# Tuning a nanobody against an RNase H domain protein

The starting design is a 118-residue nanobody (VHH) set against an RNase H type-1 domain-containing protein from Candidatus Shapirobacteria.

Target sequence: MEISVYTDGGARGNPGPAGYGLVVYDQSHQILYQEKKFLGVKTNNEAEYLGLIAALAWVQNNSSKFSLHQITFYSDSELLVRQILGLYKVKSKNLKPLFATAQNLFTQINLPYQFRHVLREGNSLADKLANQAMDLRP

Starting nanobody: ELQLVESGGGLVQAGGSLTVSCAASGFTLSSYNMHWSRQAPGKERELVATIYSDGETDYADTVKGRFTISRDNAKNTLYLQMNSLKPEDTAMYYCAREKGNRGFGLYWGQGTQVTVSG

Folding the sequences together gives this model.
């Protein structure tokens, strides 16, 4: 099975109440999984990383169940995509441990994957889930 | 085994055009996302253009409309066509391939120098 994994993260303020959205599609563009999560007070970029980490964890836990053989990750955050690909250096003290966590999870994935930037219009369900999550304040 | 060899750099006048190439060996170029990046003296590397394995492309705002990334699958070669060159385009140009499994990162070429005068 080939899958497409969309994530989005954001905050009300920067920092502020934060959340992420995660959507997994199969080859026929059917939803296999979706998730939203309130993160407490975080920056926009921290929320983007936490969404990616959740996506990577889902892939690790479900790769055998769905017999996954190709994964494409999508984000509308240019910073996230470029930092994960190694094109931009991670200088922020708050992002370094999240970057290290994401990198470690990538090394544990035993199948081909790609990471792509997508325009906001192409990330609408993940964006909706992230906004709903930001509004789930305790 | 894996090699990326850039060529075609040189001196060009402002407003001019230049194409740089990246010959790939040890892998099928069209199976991977490929990038052009550049680094001017004293500056950090900057992503310039991407061609995805499916052939879609993406560009930095600073080069949109002036630069075109392409590939020739028969020659296993990546290209960057640069038009309307400006002095600020002066840099070492690098091609890169995404690893695409078992970890994260890029394989880099050695670079080719582009100098825009005038």
């Amino acid at each position: 099975m080939e899958i497409s994994v969309y994530t989005d993260g954001g905050a009300r303020g920067n920092p502020g109440p934060a959340g992420y959205g995660l959507v997994v599609y199969d080859q026929s563009h059917q939803i296999l999984y979706q998730e939203k999560k309130f993160l407490g007070v975080k920056t926009n970029n921290e929320a983007e990383y936490l969404g990616l980490i959740a996506a990577l964890a889902w892939v690790q836990n479900n790769s055998s169940k769905f017999s996954l053989h190709q994964i494409t990750f999508y984000s509308d955050s240019e910073l996230l995509v470029r930092q994960i690909l190694g094109l931009y250096k991670v200088k922020s003290k708050n992002l370094k441990p999240l970057f290290a966590t994401a990198q470690n999870l990538f090394t544990q994935i035993n199948l081909p994957y790609q990471f792509r930037h997508v325009l906001r219009e192409g990330n609408s369900l993940a964006d909706k889930l992230a906004n709903q999550a930001m509004d789930l304040r305790p | 085994e894996l090699q990326l060899v850039e060529s075609g750099g040189g001196l060009v006048q402002a407003g001019g055009s230049l194409t740089v190439s990246c010959a790939a060996s040890g892998f099928t170029l069209s199976s991977y996302n490929m990038h052009w990046s550049r680094q001017a003296p004293g500056k950090e590397r900057e992503l310039v253009a991407t061609i995805y394995s499916d052939g879609e492309t993406d560009y930095a705002d600073t080069v949109k409309g002036r630069f075109t990334i392409s590939r020739d699958n028969a020659k296993n070669t990546l290209y960057l066509q640069m038009n309307s060159l400006k002095p600020e385009d002066t840099a070492m140009y690098y091609c890169a391939r995404e690893k695409g499994n078992r970890g994260f990162g890029l394989y880099w070429g050695q670079g080719t120098q582009v100098t825009v005068s005038g």

Numbering runs sequentially along each chain, with no antibody scheme. All structures and binding changes here are predictions, and none has been measured.

In CDR2, Tyr52 rests on target Arg116, Asp54 and Glu56 form salt bridges with that arginine, and Ser53 hydrogen-bonds to target Gln114. In CDR3, Glu98 lies against target Leu85, and Phe104 against target Ile84 and Gln103. The same loop hydrogen-bonds to target Tyr113 through the backbones of Gly100 and Gly103, and to target Asn110 through Arg102. Binder Leu47, Leu106 and Trp108 gather around target Leu87, while framework Glu44 pairs with target Lys91.

Each candidate is built from the running best and compared with it.

## E98D/G103R

The prediction for E98D/G103R is strongly unfavorable. Binder Glu98 and Gly103 originally contact target Leu85 and Tyr113, but the mutant cannot be placed reliably, so there are no new contacts to compare. Either the shorter acid or the bulky arginine could be responsible. The starting design stays.

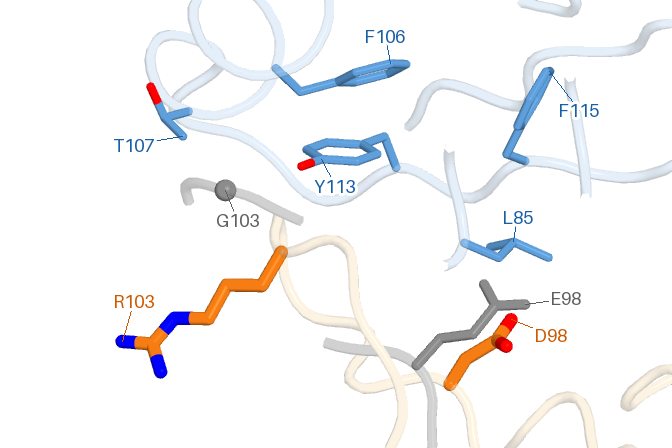
E98D/G103R near target Leu85, Phe106 and Tyr113, with old side chains in gray, new ones in orange and target residues in blue. Throughout, dashed lines are the polar contacts of just the one model drawn; the discussion ignores those that don't recur across predictions.

## F104L

Our model estimates that F104L boosts binding, making it the running best. Leucine keeps the contact with target Ile84 and trades Gln103 for Phe106 and Tyr113, suggesting that a smaller, branched side chain settles better among these hydrophobic residues.

Other contacts shift too. Binder Asn33 replaces Ser53 as the partner of target Gln114, and binder Asp58 hydrogen-bonds to target His117. The gain comes despite the loss of the original hydrogen bonds from binder Gly100 and Arg102, and despite binder Asp61 nearing the like-charged target Glu78.

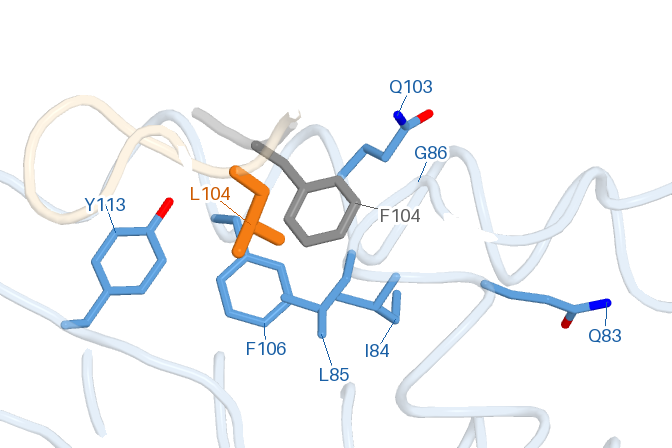
F104L beside target Ile84, Gln103, Phe106 and Tyr113.

## L106S

After L106S, the predicted affinity is lower, so leucine stays. Binder Leu106 covers target Gly86 and Leu87, whereas serine hydrogen-bonds to the backbone of target Leu85. Binder Gly105 gains a backbone bond to target Ile84, but the bonds to target Gln114 and His117 disappear. The new polar contacts apparently cannot repay those losses and the missing hydrophobic packing.

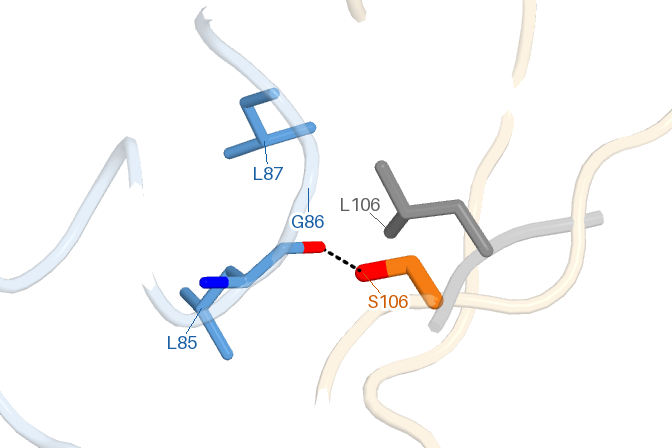
L106S next to target Leu85, Gly86 and Leu87.

## N101L

N101L comes out about neutral in the prediction and is not kept. Asparagine leans on target Pro112, while leucine gives up that contact and makes a backbone hydrogen bond with target Tyr113. This looks like an even trade.

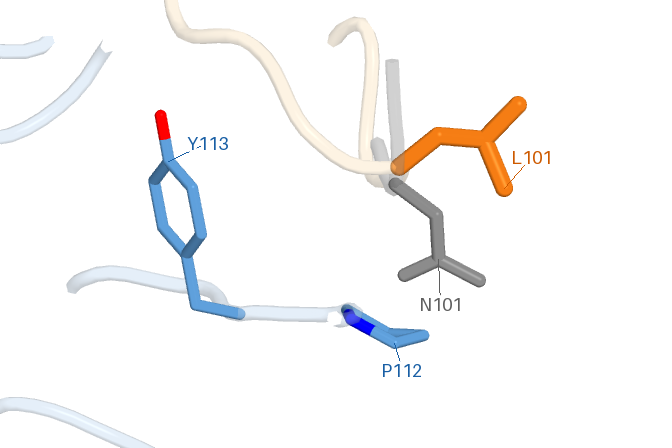
N101L with target Pro112 and Tyr113.

## N101Q

The model estimates that N101Q leaves binding essentially unchanged. Glutamine retains the contact with target Pro112 and adds the backbone bond to target Tyr113. Having both is not enough to displace the running best.

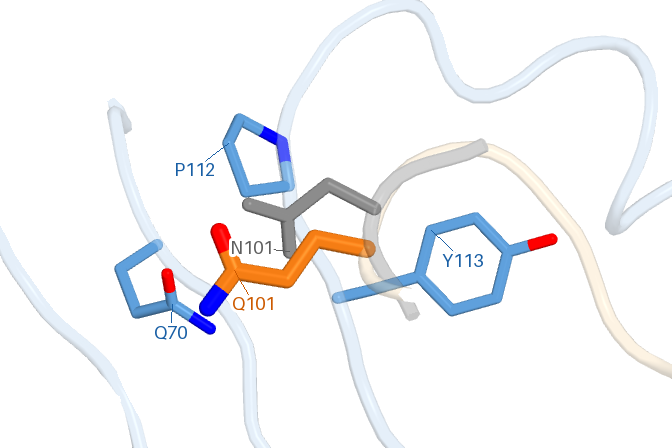
N101Q near target Gln70, Pro112 and Tyr113.

## N101P

With N101P, the computed affinity is higher, and the mutation is carried forward. Proline sits against target Pro112 and bonds through its backbone to target Tyr113. Glutamine makes those same contacts, so they cannot explain the gain alone. A plausible reason is that proline's ring restricts the backbone, holding CDR3 closer to its bound shape.

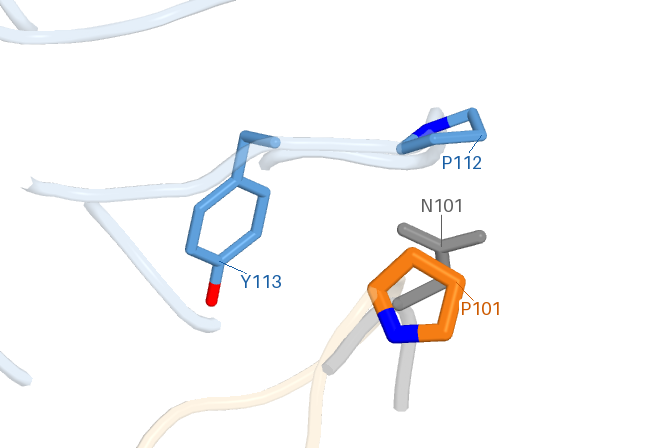
N101P alongside target Pro112 and Tyr113.

## Y52E/G103Q

Y52E/G103Q is predicted to be highly unfavorable and is dropped. In the running best, binder Tyr52 lies on target Arg116 and binder Gly103 only grazes target Tyr113. The mutant has no dependable placement. Glutamate might seem a natural partner for arginine, but it lacks tyrosine's flat packing surface. Its effect cannot be separated from the glutamine's.

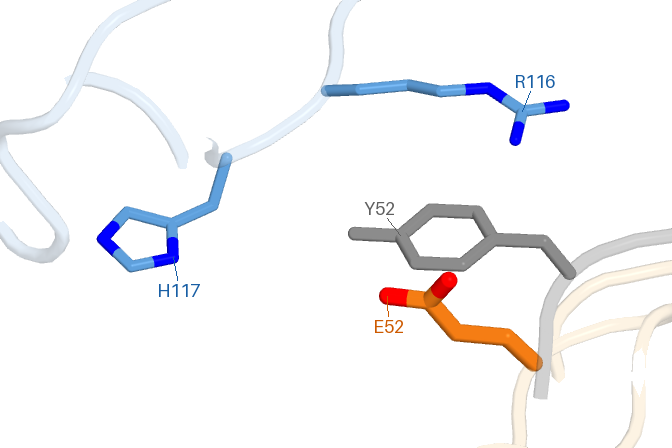
Y52E near target Arg116 and His117.

## Y52T/R102G

Our model has Y52T/R102G sharply diminishing binding, so neither mutation is kept. Threonine loses tyrosine's hold on target Arg116, and the salt bridges from binder Asp54 and Glu56 also vanish, as does the bond to target Gln114. Glycine swaps the arginine's contacts with target Asn110, Leu111 and Pro112 for a backbone bond to Tyr113. A new salt bridge from binder Asp58 to target Arg82 seems insufficient compensation.

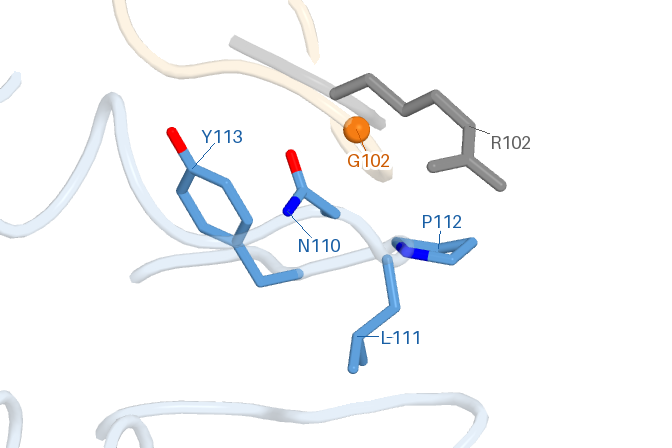
R102G beside target Asn110, Leu111, Pro112 and Tyr113.

## S31N

After S31N, the expected affinity is about the same. Neither serine nor asparagine at this CDR1 position makes a lasting contact with the target, which probably explains the indifference. Serine stays.

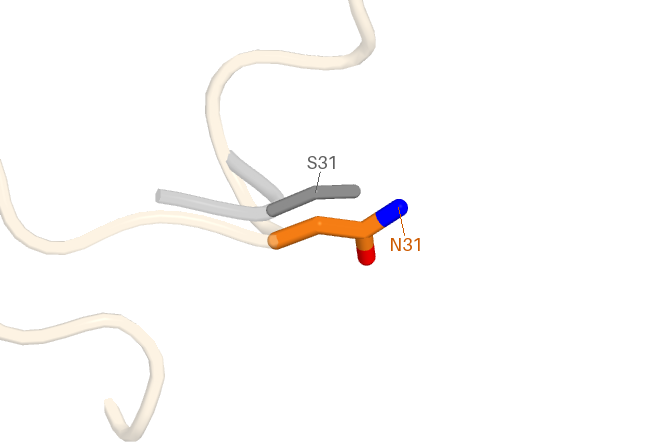
S31N, with no target residue close enough to draw.

## L104W

The computed effect of L104W is strongly unfavorable, and leucine is retained. Tryptophan still meets target Ile84 and Phe106 and reaches Phe99 and Gln103, but packing against target Tyr113 gives way to a backbone hydrogen bond. Binder Arg102 also lets go of target Asn110 and Pro112. The large ring may fit only by displacing the rest of the loop.

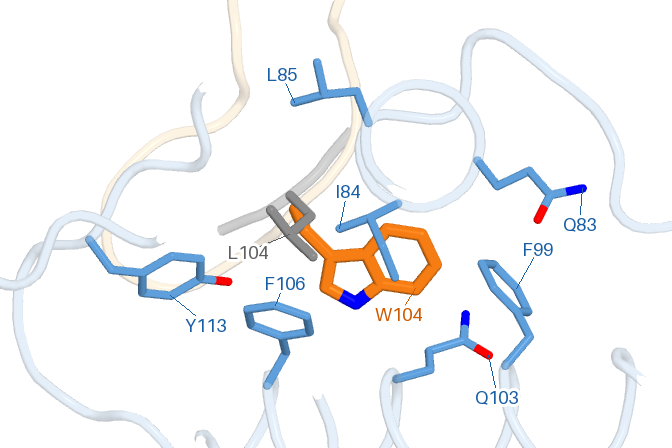
L104W among target Ile84, Phe99, Gln103, Phe106 and Tyr113.

## L106V

The model estimates that L106V strengthens binding, and it joins the running best. Valine releases target Gly86 but stays on Leu87, and binder Gly105 gains a backbone hydrogen bond with target Leu85. The shorter side chain probably lets the backbones approach while preserving the hydrophobic contact that serine loses.

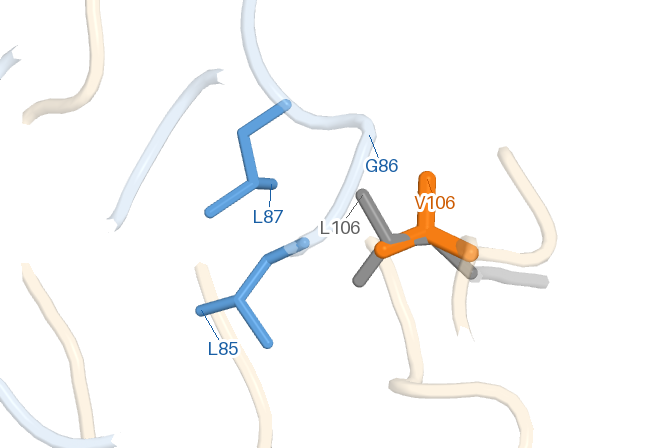
L106V against target Leu85, Gly86 and Leu87.

## Y52W/R102I

Following Y52W/R102I, the predicted affinity is much lower, and the pair is discarded. Tryptophan rests on target Arg116 as tyrosine does. Isoleucine leaves the arginine's site at target Asn110, Leu111 and Pro112 for target Ile84, Leu85, Phe106 and Tyr113. That is largely the patch binder Leu104 uses, so CDR3 may be distorted, though a cost from the tryptophan cannot be excluded.

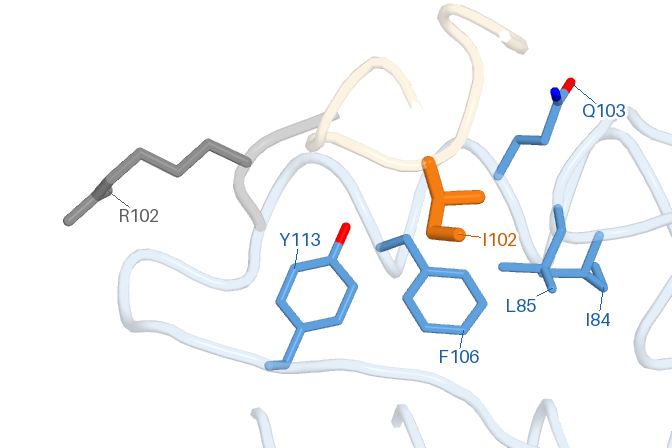
R102I near target Ile84, Leu85, Phe106 and Tyr113, with the old binder laid onto the new pose.

## D58E/G103V

D58E/G103V is favorable in the prediction, and both mutations are carried forward. Binder Asp58 by now only brushes target His117, whereas glutamate, one methylene longer, hydrogen-bonds to it and lies against it. Valine, like glycine, makes only marginal contact with target Tyr113. The extra reach is the more visible explanation, but neither mutation is tested alone.

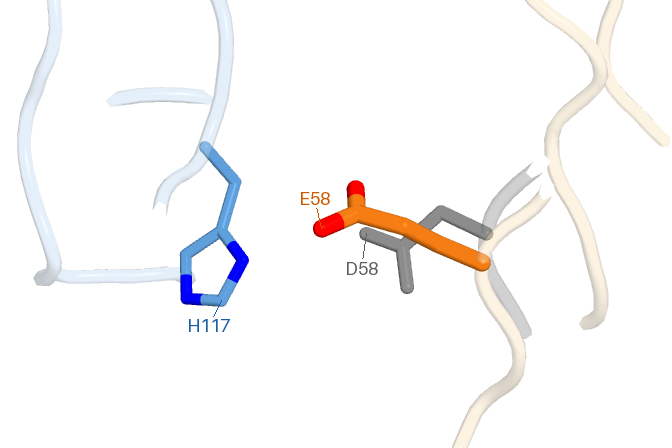
D58E with target His117.

## Y52N/G105S

By our model's estimate, Y52N/G105S greatly weakens binding, so the running best stands. The mutations remove the ring on target Arg116 and alter the glycine whose backbone bonds to target Leu85. Either could matter, and with no trustworthy pose for this candidate, the contacts cannot say which.

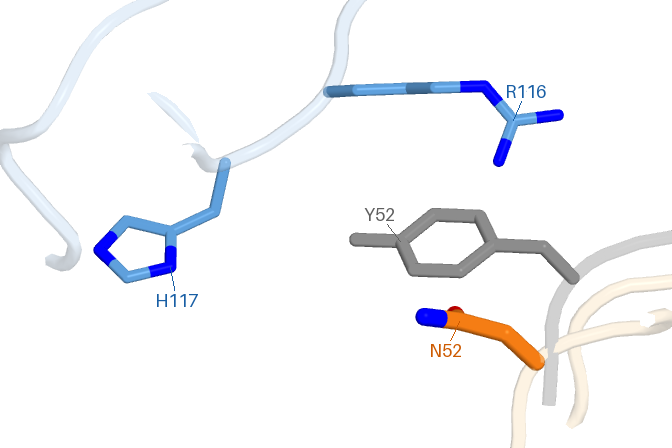
Y52N beside target Arg116 and His117.

## H35L/E56W

After H35L/E56W, the modelled affinity is far lower, and neither mutation is adopted. Leucine contacts target Leu87 just as histidine does. Tryptophan, however, replaces glutamate's salt bridge to target Arg116 with a glancing touch. The lost charge pair is the likelier cause, although this candidate does not isolate it.

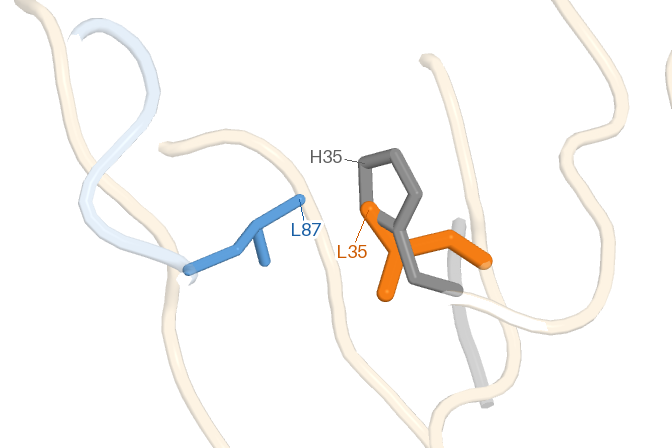
H35L next to target Leu87.

## N33Q

N33Q is computed to be very unfavorable, so asparagine stays. Binder Asn33 hydrogen-bonds to target Gln114, while glutamine merely skims target Leu85 and Phe115. Binder Glu98 also comes off target Leu85, and binder Asp61 approaches the negative charge of target Glu78. Since the amide group is unchanged, side-chain length seems to be the problem.

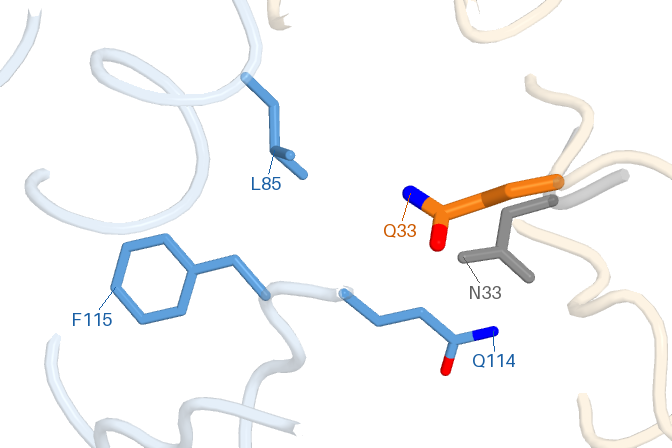
N33Q near target Leu85, Gln114 and Phe115.

## E56F/V106Y

The model estimates a large loss of binding for E56F/V106Y, which is set aside. Phenylalanine cannot keep the salt bridge and scarcely reaches target Arg116. Tyrosine extends valine's contact with target Leu87 to Leu85, but binder His35 loses its packing and binder Gly105 its backbone bond. Lost charge and crowding may both contribute.

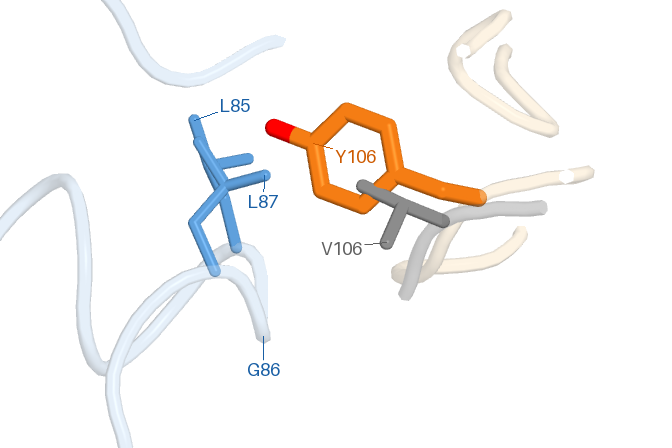
V106Y beside target Leu85, Gly86 and Leu87.

## L104Y

With L104Y, the predicted affinity is much lower, and leucine remains. Tyrosine keeps target Ile84 but leaves Phe106 and Tyr113 for target Leu85, Gly86, Phe99 and Gln103. Binder Pro101 also slips off target Pro112. As with phenylalanine and tryptophan, the ring extends toward target Gln103, suggesting that aromatics fit poorly where leucine sits.

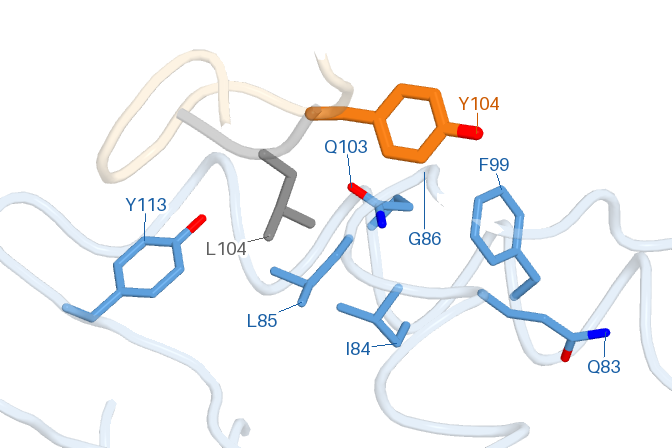
L104Y among target Ile84, Leu85, Gly86, Phe99 and Gln103.

## D58E/N101P/G103V/F104L/L106V

The best design of the series carries these five mutations and ranks far above the start in predicted binding, with a confidently modelled interface.

Final nanobody: ELQLVESGGGLVQAGGSLTVSCAASGFTLSSYNMHWSRQAPGKERELVATIYSDGETEYADTVKGRFTISRDNAKNTLYLQMNSLKPEDTAMYYCAREKGPRVLGVYWGQGTQVTVSG

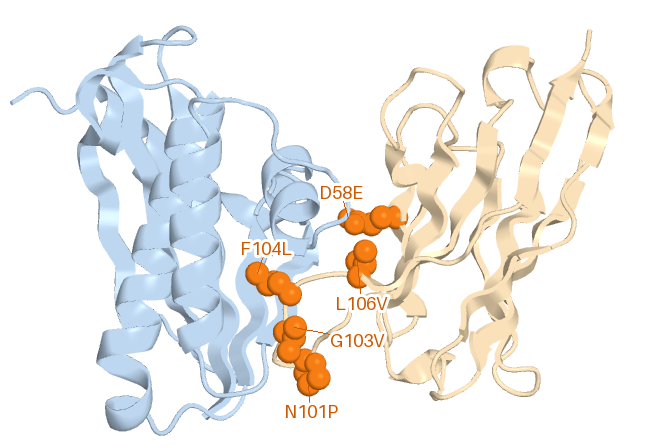
The whole final complex, with the target in pale blue, the binder in pale orange and side chains that differ from the start as orange spheres.

## What this target wants from a binder

In CDR3, the predictions favor modestly sized hydrophobic side chains: Leu104 against target Ile84, Phe106 and Tyr113, and Val106 against target Leu87. They also favor proline at binder position 101, beside target Pro112. Backbone bonds from binder Pro101 and Gly105 fasten the loop to target Tyr113 and Leu85, with binder Glu98 and Arg102 adding packing. Binder position 103 accepts valine, at least alongside D58E.

Along the target's strand, the preferred contacts are mostly polar. Binder Tyr52, Asp54 and Glu56 surround target Arg116 with a ring and negative charge, binder Glu58 reaches target His117, and the short amide of binder Asn33 meets target Gln114. Elsewhere, binder His35, Leu47 and Trp108 help enclose target Leu87, and binder Glu44 pairs with target Lys91, though the framework positions are never varied.

The predictions argue against aromatics at binder position 104, serine at 106 and glutamine at 33. Every candidate replacing binder Tyr52, Glu56 or Arg102 also fares far worse. Those replacements all come in double mutants, so individual blame is uncertain, but keeping all three residues is the better-supported choice.